# Binder replacements against a (2Fe-2S)-binding protein

Target, a (2Fe-2S)-binding protein or one domain of it: MNIEITINGKLIKREVPVNRRLLDFLRDDLGLKGTKYGCDQGECGACSIILNDKIVTSCIILMAQIPPDSTVLTIEGKDQILQLIQEKFKEFGAAQCGACTPGVIMAATSLLHLNPKANQEEIEEGLCGVLCRCTGYTKIYDAIKEAQKQL

Starting minibinder: LEELILAMRYLHWEIMEEKDKQLKKVTRKTKGLSPRERMRARRKVIRELYRFQSKVIDFLIELIEEEERKQ

Co-folded model of the target and the binder:
Amino acid sequence: MNIEITINGKLIKREVPVNRRLLDFLRDDLGLKGTKYGCDQGECGACSIILNDKIVTSCIILMAQIPPDSTVLTIEGKDQILQLIQEKFKEFGAAQCGACTPGVIMAATSLLHLNPKANQEEIEEGLCGVLCRCTGYTKIYDAIKEAQKQL
Amino acid sequence: LEELILAMRYLHWEIMEEKDKQLKKVTRKTKGLSPRERMRARRKVIRELYRFQSKVIDFLIELIEEEERKQ
């Protein structure tokens, strides 16, 4: 099937199999390897990206399910909130391993796009879909709150 | 095939709407619980929805492969 979607601000027109997973498209067809494999069943959230301003798990989405003119933002993208969160994660030591960090960063980016003044409970809700066992959530919350001060 | 694609897009939209609804519901129901208990409840809801979505995706892949074999 032919797809036409914007990925990280770039219009992508391609023929893809109807059953191609979004995660495999990003990594294998486009070479955007910052989106990580995890459980491949949506449970861990390591593959999280932003589709049409919503956080999604790319391993359980088929390319055919994505409407034309959709937008995708991954960790490789240029976005003001994304860049700020990456800076604060680095500053606060909230990025201890590479497996879960991109998913957490994308969830935090989506959260602050929708609710830049999110309180603690709203931050918790925004991150609940991504499991991170290597980094204490305190550091993650502190980094997000510091990013909020600069919005 | 076009009808299947439209149904797949509608189903994705429904799952996303249901996710948002269930998260708001569990946040209201867990007010007053510890942060750990609230996060555990939210994650349980999300895991159940994503397991359902994963099964739906597996089914859709099978349907697509079956349709391709008929051609």

None of these binders has been made or tested, so every structure and binding effect here is a prediction.

## 1. Binder positions 20 and 50

D20→E + Y50→L leaves predicted affinity about the same. On the binder's first helix, the longer E20 keeps the salt bridge to target K54. On the second helix, L50 still touches target G42 and I60 but no longer reaches T57, and binder K19 loses its hydrogen bond to the backbone of target I55. An aromatic ring at 50 appears dispensable. The starting sequence remains the working design.

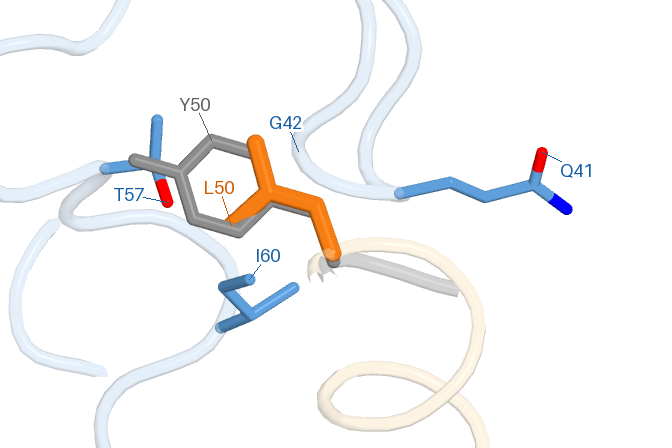
Y50→L beside target Q41, G42, T57 and I60, with the old side chain gray, the new one orange and target residues blue. Each close-up shows one of several predicted models, with close polar atoms joined by dashes; the discussion ignores those that don't recur across predictions.

## 2. Binder positions 8, 23 and 57

M8→A + L23→V + I57→E brings no real change in predicted affinity. A8 gives up methionine's contact with target L62 and only grazes Q65, while V23 touches target E125 as well as C128. E57 stays against target I60 and L62 and adds a hydrogen bond to the backbone of target I61. Gains and losses may cancel, and nothing is carried forward.

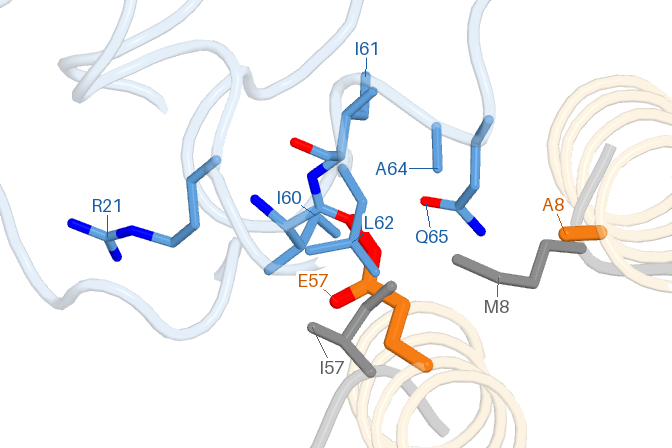
I57→E and M8→A near target I60, I61, L62 and Q65.

## 3. Binder positions 31 and 42

With K31→R + R42→A, predicted affinity rises. K31, in the loop between the binder's helices, had no steady partner, whereas R31 forms a salt bridge with target E121. A42 surrenders the old arginine's bridges to target E121 and E124 but keeps touching C128, and binder R38 now lies against both glutamates.

The acidic patch may be served better by arginines at 31 and 38 than by neighbors at 38 and 42, though neither replacement is tried alone. This variant becomes the working design.

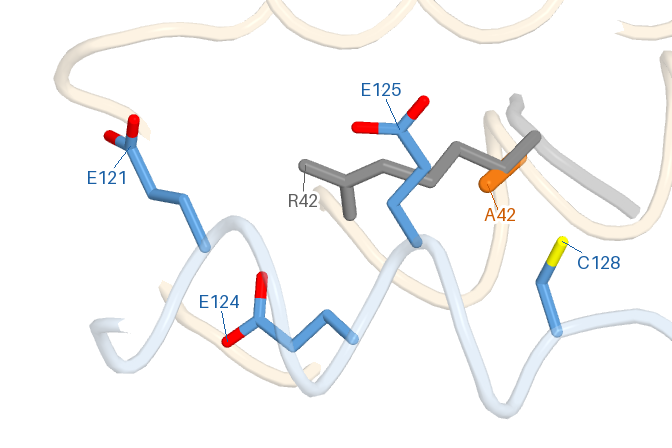
R42→A beside target E121, E124, E125 and C128.

## 4. Binder positions 8 and 50

M8→A + Y50→N raises predicted affinity. A8 loses contact with target L62 and A64 but holds Q65 through contact and a backbone hydrogen bond. N50 lets go of target T57, stays near I60 and gains a hydrogen bond to the backbone of G42.

Glycine leaves its backbone accessible, which plausibly suits a short amide. A8 also appeared in the neutral variant 2, but with different partners, so the credit cannot be assigned. Both replacements join the working design.

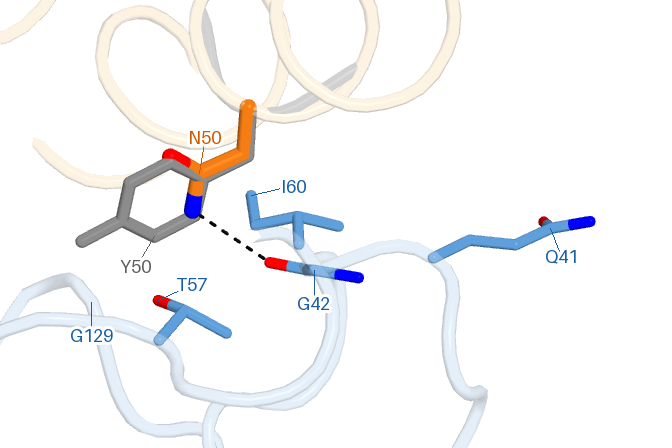
Y50→N among target Q41, G42, T57, I60 and G129.

## 5. Binder positions 17, 38 and 51

Predicted affinity falls with E17→Q + R38→M + R51→A. Position 17 has no steady target contact in either form. M38 lies against target E121 and E125 but cannot replace arginine's salt bridge to E124. A51 loses the bridge to target E43 and merely brushes Q41. Removing positive charge opposite these acidic sites is the likely cost, and the working design is unchanged.

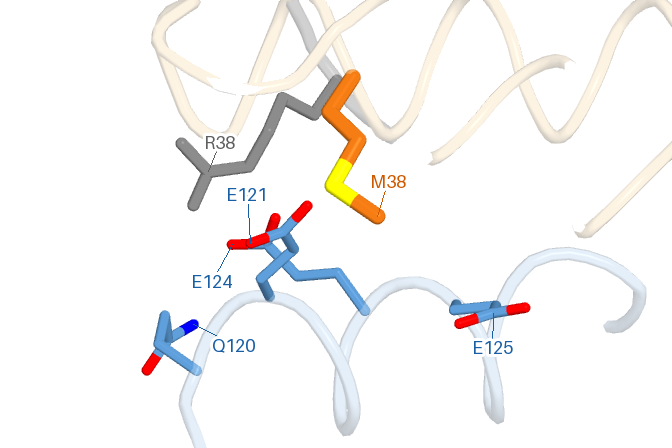
R38→M near target Q120, E121, E124 and E125.

## 6. Binder positions 1, 12 and 57

For L1→M + H12→F + I57→T, predicted affinity rises. The binder's N-terminal M1 touches target V18, as leucine did. F12 keeps histidine's contacts with target I61 and Q65 and also reaches L51, a sensible setting for a nonpolar ring. T57 remains against target I60 and L62 and hydrogen-bonds to the I60 backbone, while binder Q53 loses its own bond to that backbone.

Threonine's hydroxyl and methyl seem suited to this mixed surface, although the gain belongs to the replacements as a group. All three enter the working design.

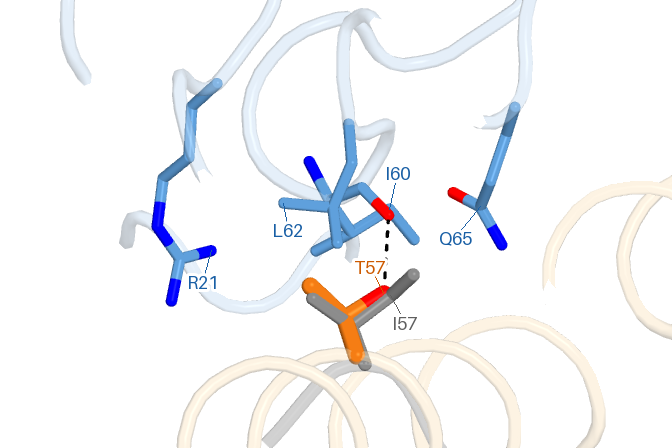
I57→T near target R21, I60, L62 and Q65.

## 7. Binder positions 16, 46 and 65

M16→E + I46→M + E65→D holds predicted affinity roughly level. Methionine at 16 rested against target K54 and V56; glutamate only skims that strand and forms no salt bridge with the lysine. M46 touches target C128 as isoleucine did, and D65 turns a faint contact with target N19 into a hydrogen bond. That bond may offset the looser fit at 16. The variant is not kept.

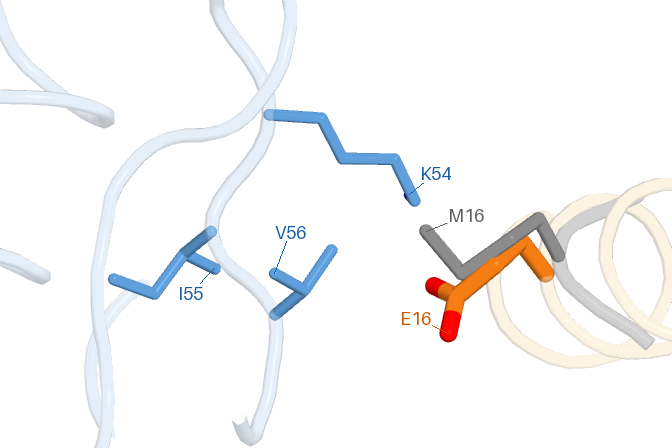
M16→E beside target K54, I55 and V56.

## 8. Binder positions 35 and 54

Predicted affinity hardly moves with P35→S + S54→A. Early in the binder's second helix, S35 hydrogen-bonds to target E124, which proline only grazed. A54 meets target Q41 just as serine did, suggesting that the hydroxyl matters little. An added hydrogen bond need not bring a gain, since polar groups must give up water to form it. The working design stands.

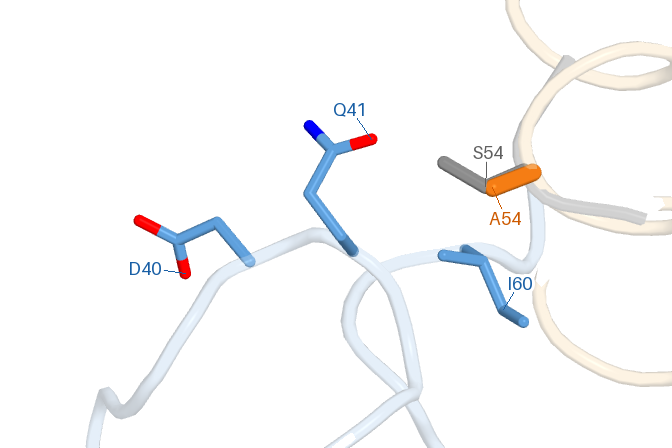
S54→A near target D40, Q41 and I60.

## 9. Binder positions 38 and 50

R38→A + N50→Q lowers predicted affinity. A38 loses the salt bridge to target E124 and the contact with E121, and binder R31 loses its bridge to E121 too. The longer Q50 still hydrogen-bonds to the backbone of target G42 but no longer nestles against that residue. As in variant 5, weaker charge pairing is a plausible cause, though the fit at 50 may contribute. Neither replacement is kept.

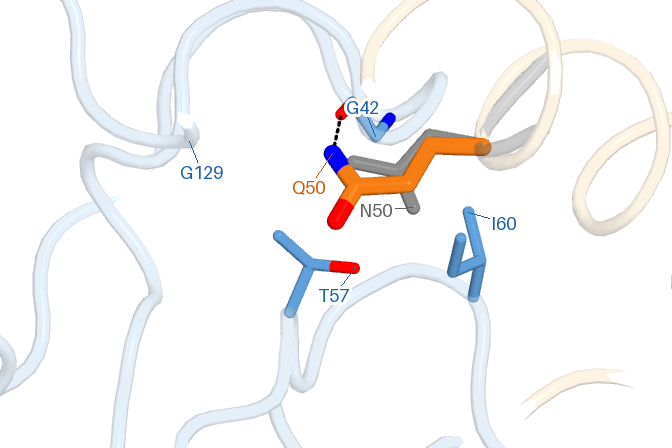
N50→Q among target G42, T57, I60 and G129.

## 10. Binder positions 46, 54 and 58

I46→M + S54→A + D58→E leaves predicted affinity essentially unchanged. M46 preserves the contact with target C128, and A54 touches target I60 in addition to Q41. E58 keeps aspartate's salt bridge to target R21, whose flexible side chain can presumably accommodate either length of acid. Each position keeps its role, and the working design stays as it is.

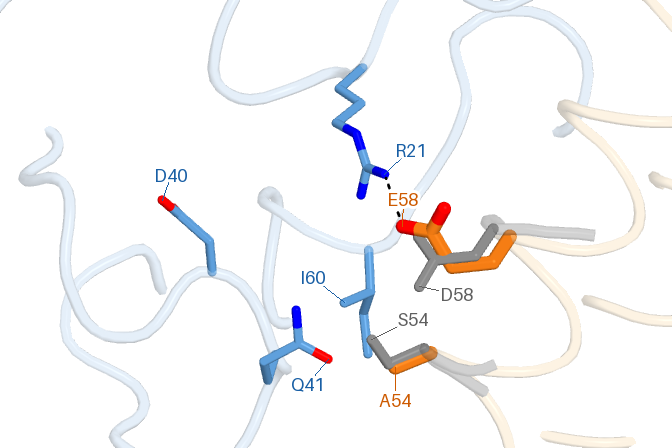
S54→A and D58→E near target R21, D40, Q41 and I60.

## 11. Binder positions 25, 35 and 54

With K25→E + P35→S + S54→A, predicted affinity stays about level. This is variant 8 plus a charge reversal at 25, where neither side chain has a steady target contact. S35 again bonds to target E124, and A54 again meets Q41. The charge at 25 seems to matter little, and the variant is set aside.

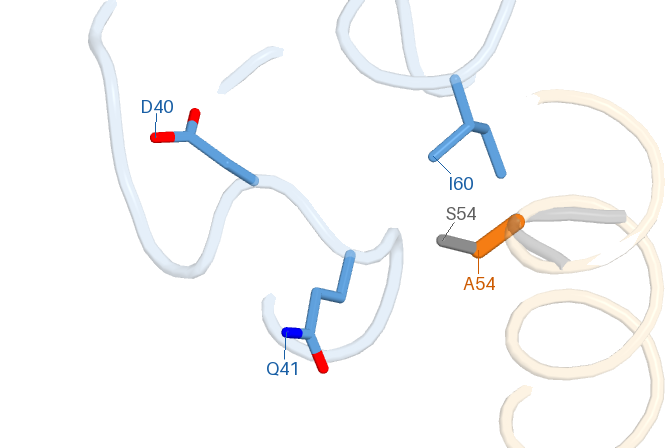
S54→A beside target D40, Q41 and I60.

## 12. Binder positions 1, 12 and 43

Predicted affinity drops with M1→L + F12→Y + R43→Q. L1 makes only faint contact with target V18. Y12 keeps target I61 and Q65 but loses L51, while binder M16 slips off target K54 and V56. Q43 retains contact with target C128 and L131 and a hydrogen bond to Y137, but loses arginine's close fit against Y137 and its bond to the V130 backbone.

Any of these losses could contribute, and new contacts from binder M39 to target L127, Y137 and Y141 evidently do not compensate. The working design is retained.

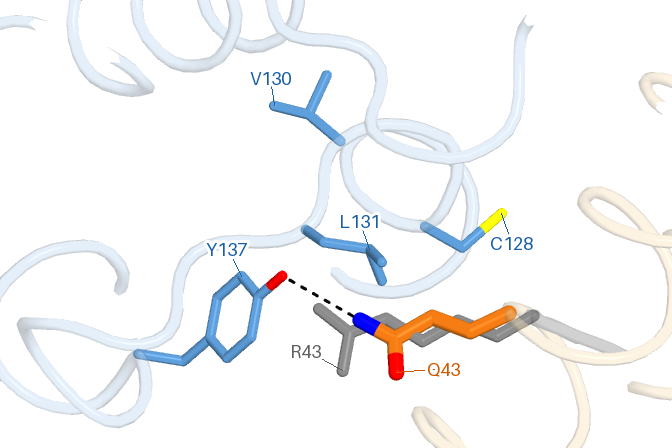
R43→Q among target C128, V130, L131 and Y137.

## 13. Binder positions 23, 47 and 50

L23→V + R47→K + N50→V makes predicted affinity fall. V23 keeps leucine's contacts with target E125 and C128, and K47 lies closer against target E43 than arginine did. V50 touches target G42 and E43, but its side chain cannot hydrogen-bond to the G42 backbone. Trading that bond for a nonpolar group beside an acid may be the cost, although binder M1 and I61 also lose contacts with the target. The variant is discarded.

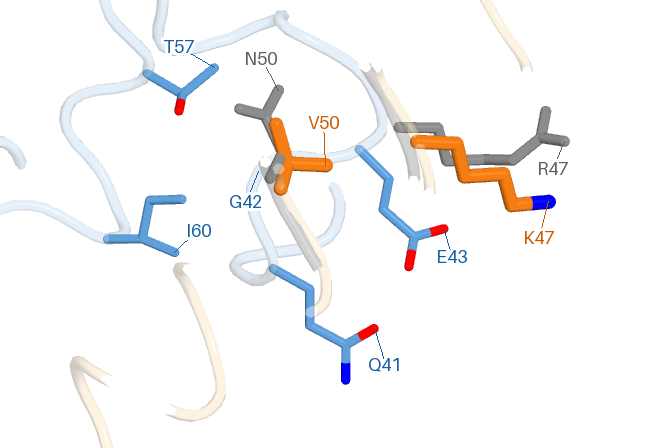
N50→V and R47→K near target Q41, G42, E43, T57 and I60.

## 14. Binder positions 46 and 53

With I46→V + Q53→L, predicted affinity falls sharply. Isoleucine rested against target C128, whereas the shorter valine scarcely reaches C128 or G129. L53 touches target I60 as glutamine did, but without a polar tip, and binder A8 loses its backbone hydrogen bond to target Q65.

Since methionine at 46 was tolerated in variants 7 and 10, reach may matter there. These modest contact changes do not fully explain so large a fall. Neither replacement is adopted.

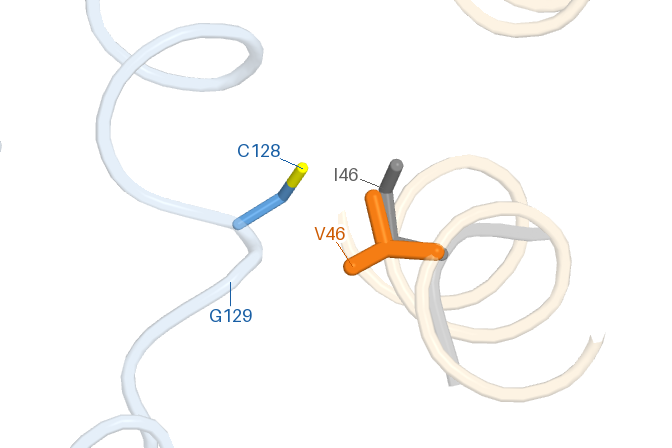
I46→V beside target C128 and G129.

## 15. Binder positions 11 and 54

L11→I + S54→A has no clear effect on predicted affinity. Position 11, on the binder's first helix, makes no steady target contact with either side chain. A54 once more takes over serine's contact with target Q41, so either small residue seems adequate. The working design is unchanged.

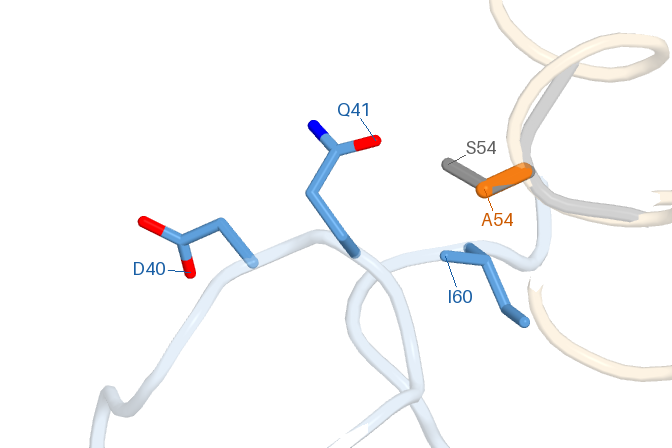
S54→A with target D40, Q41 and I60.

## 16. Binder positions 12 and 38

Under F12→Y + R38→Y, predicted affinity falls. As in variant 12, Y12 loses target L51 and binder M16 loses target K54, suggesting that the added hydroxyl fits poorly here. Y38 touches target E125 in place of arginine's contact with E121 and bridge to E124, and binder R31 loses its E121 bridge as well. Both replacements echo earlier losses, so neither can take sole blame, and neither is kept.

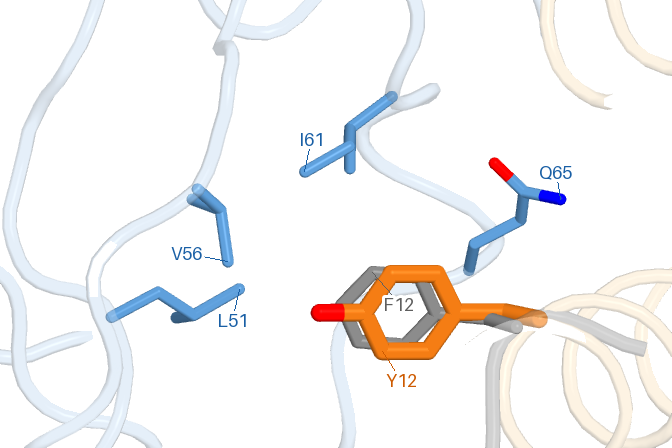
F12→Y among target L51, V56, I61 and Q65.

## 17. Binder positions 20, 31 and 60

D20→N + R31→H + L60→A sends predicted affinity steeply down. Uncharged N20 loses the salt bridge to target K54. H31, shorter than arginine and usually neutral, offers target E121 only a hydrogen bond, although binder R38 picks up a bridge to that glutamate. Position 60 is marginal to the interface either way.

Lost charge pairing is a likely cause, and shrinking binder L60 might also weaken the binder's own core. The variant is not carried forward.

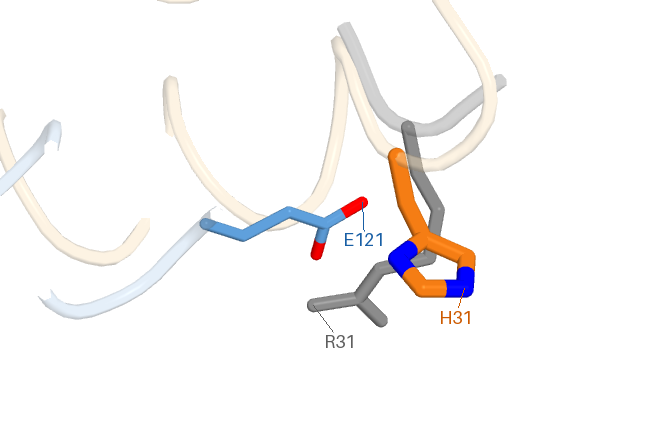
R31→H beside target E121.

## What the target wants from a binder

The best design overall is variant 6, whose predicted affinity is far above that of the start and whose modelled interface is confident. It carries L1→M + M8→A + H12→F + K31→R + R42→A + Y50→N + I57→T.

Final sequence: MEELILAARYLFWEIMEEKDKQLKKVTRKTRGLSPRERMRAARKVIRELNRFQSKVTDFLIELIEEEERKQ

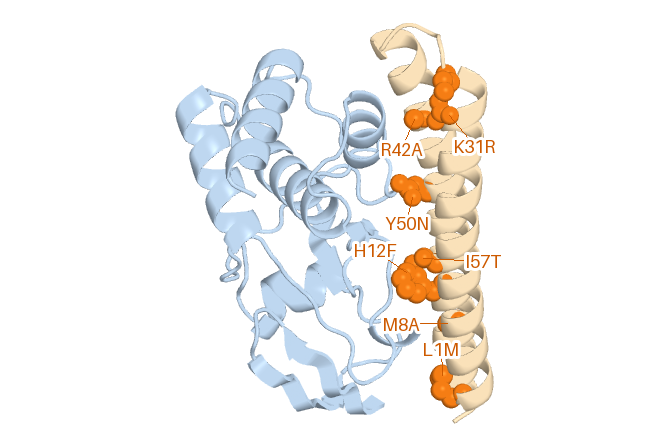
The final complex, with the target pale blue, the binder pale orange and side chains that differ from the start as orange spheres.

Because replacements came in groups, preferences at single positions remain inferences. The predictions favor complementary charges: binder R31 and R38 facing target E121 and E124, binder R51 facing target E43, and acids at binder 20 and 58 facing target K54 and R21. Aspartate or glutamate appears to serve at both 20 and 58.

They also favor a nonpolar ring at binder 12, against target L51 and I61. Around target C128, the preferred arrangement has a small residue at binder 42, isoleucine or methionine at 46, and R43 reaching the target's V130 backbone and Y137. Short polar side chains suit the accessible target backbone, with binder N50 bonding to G42 and binder T57 to I60. Binder position 54 accepts serine or alanine, while 11 and 25 offer little.

The predictions argue against removing the charge at binder 38, which accompanied a fall every time, and against tyrosine at 12. Glutamine at 43 and glutamine or valine at 50 also appear only in variants that lose predicted affinity. The combinations most clearly to avoid are valine at 46 with leucine at 53, and loss of charge at 20 and 31 with alanine at 60.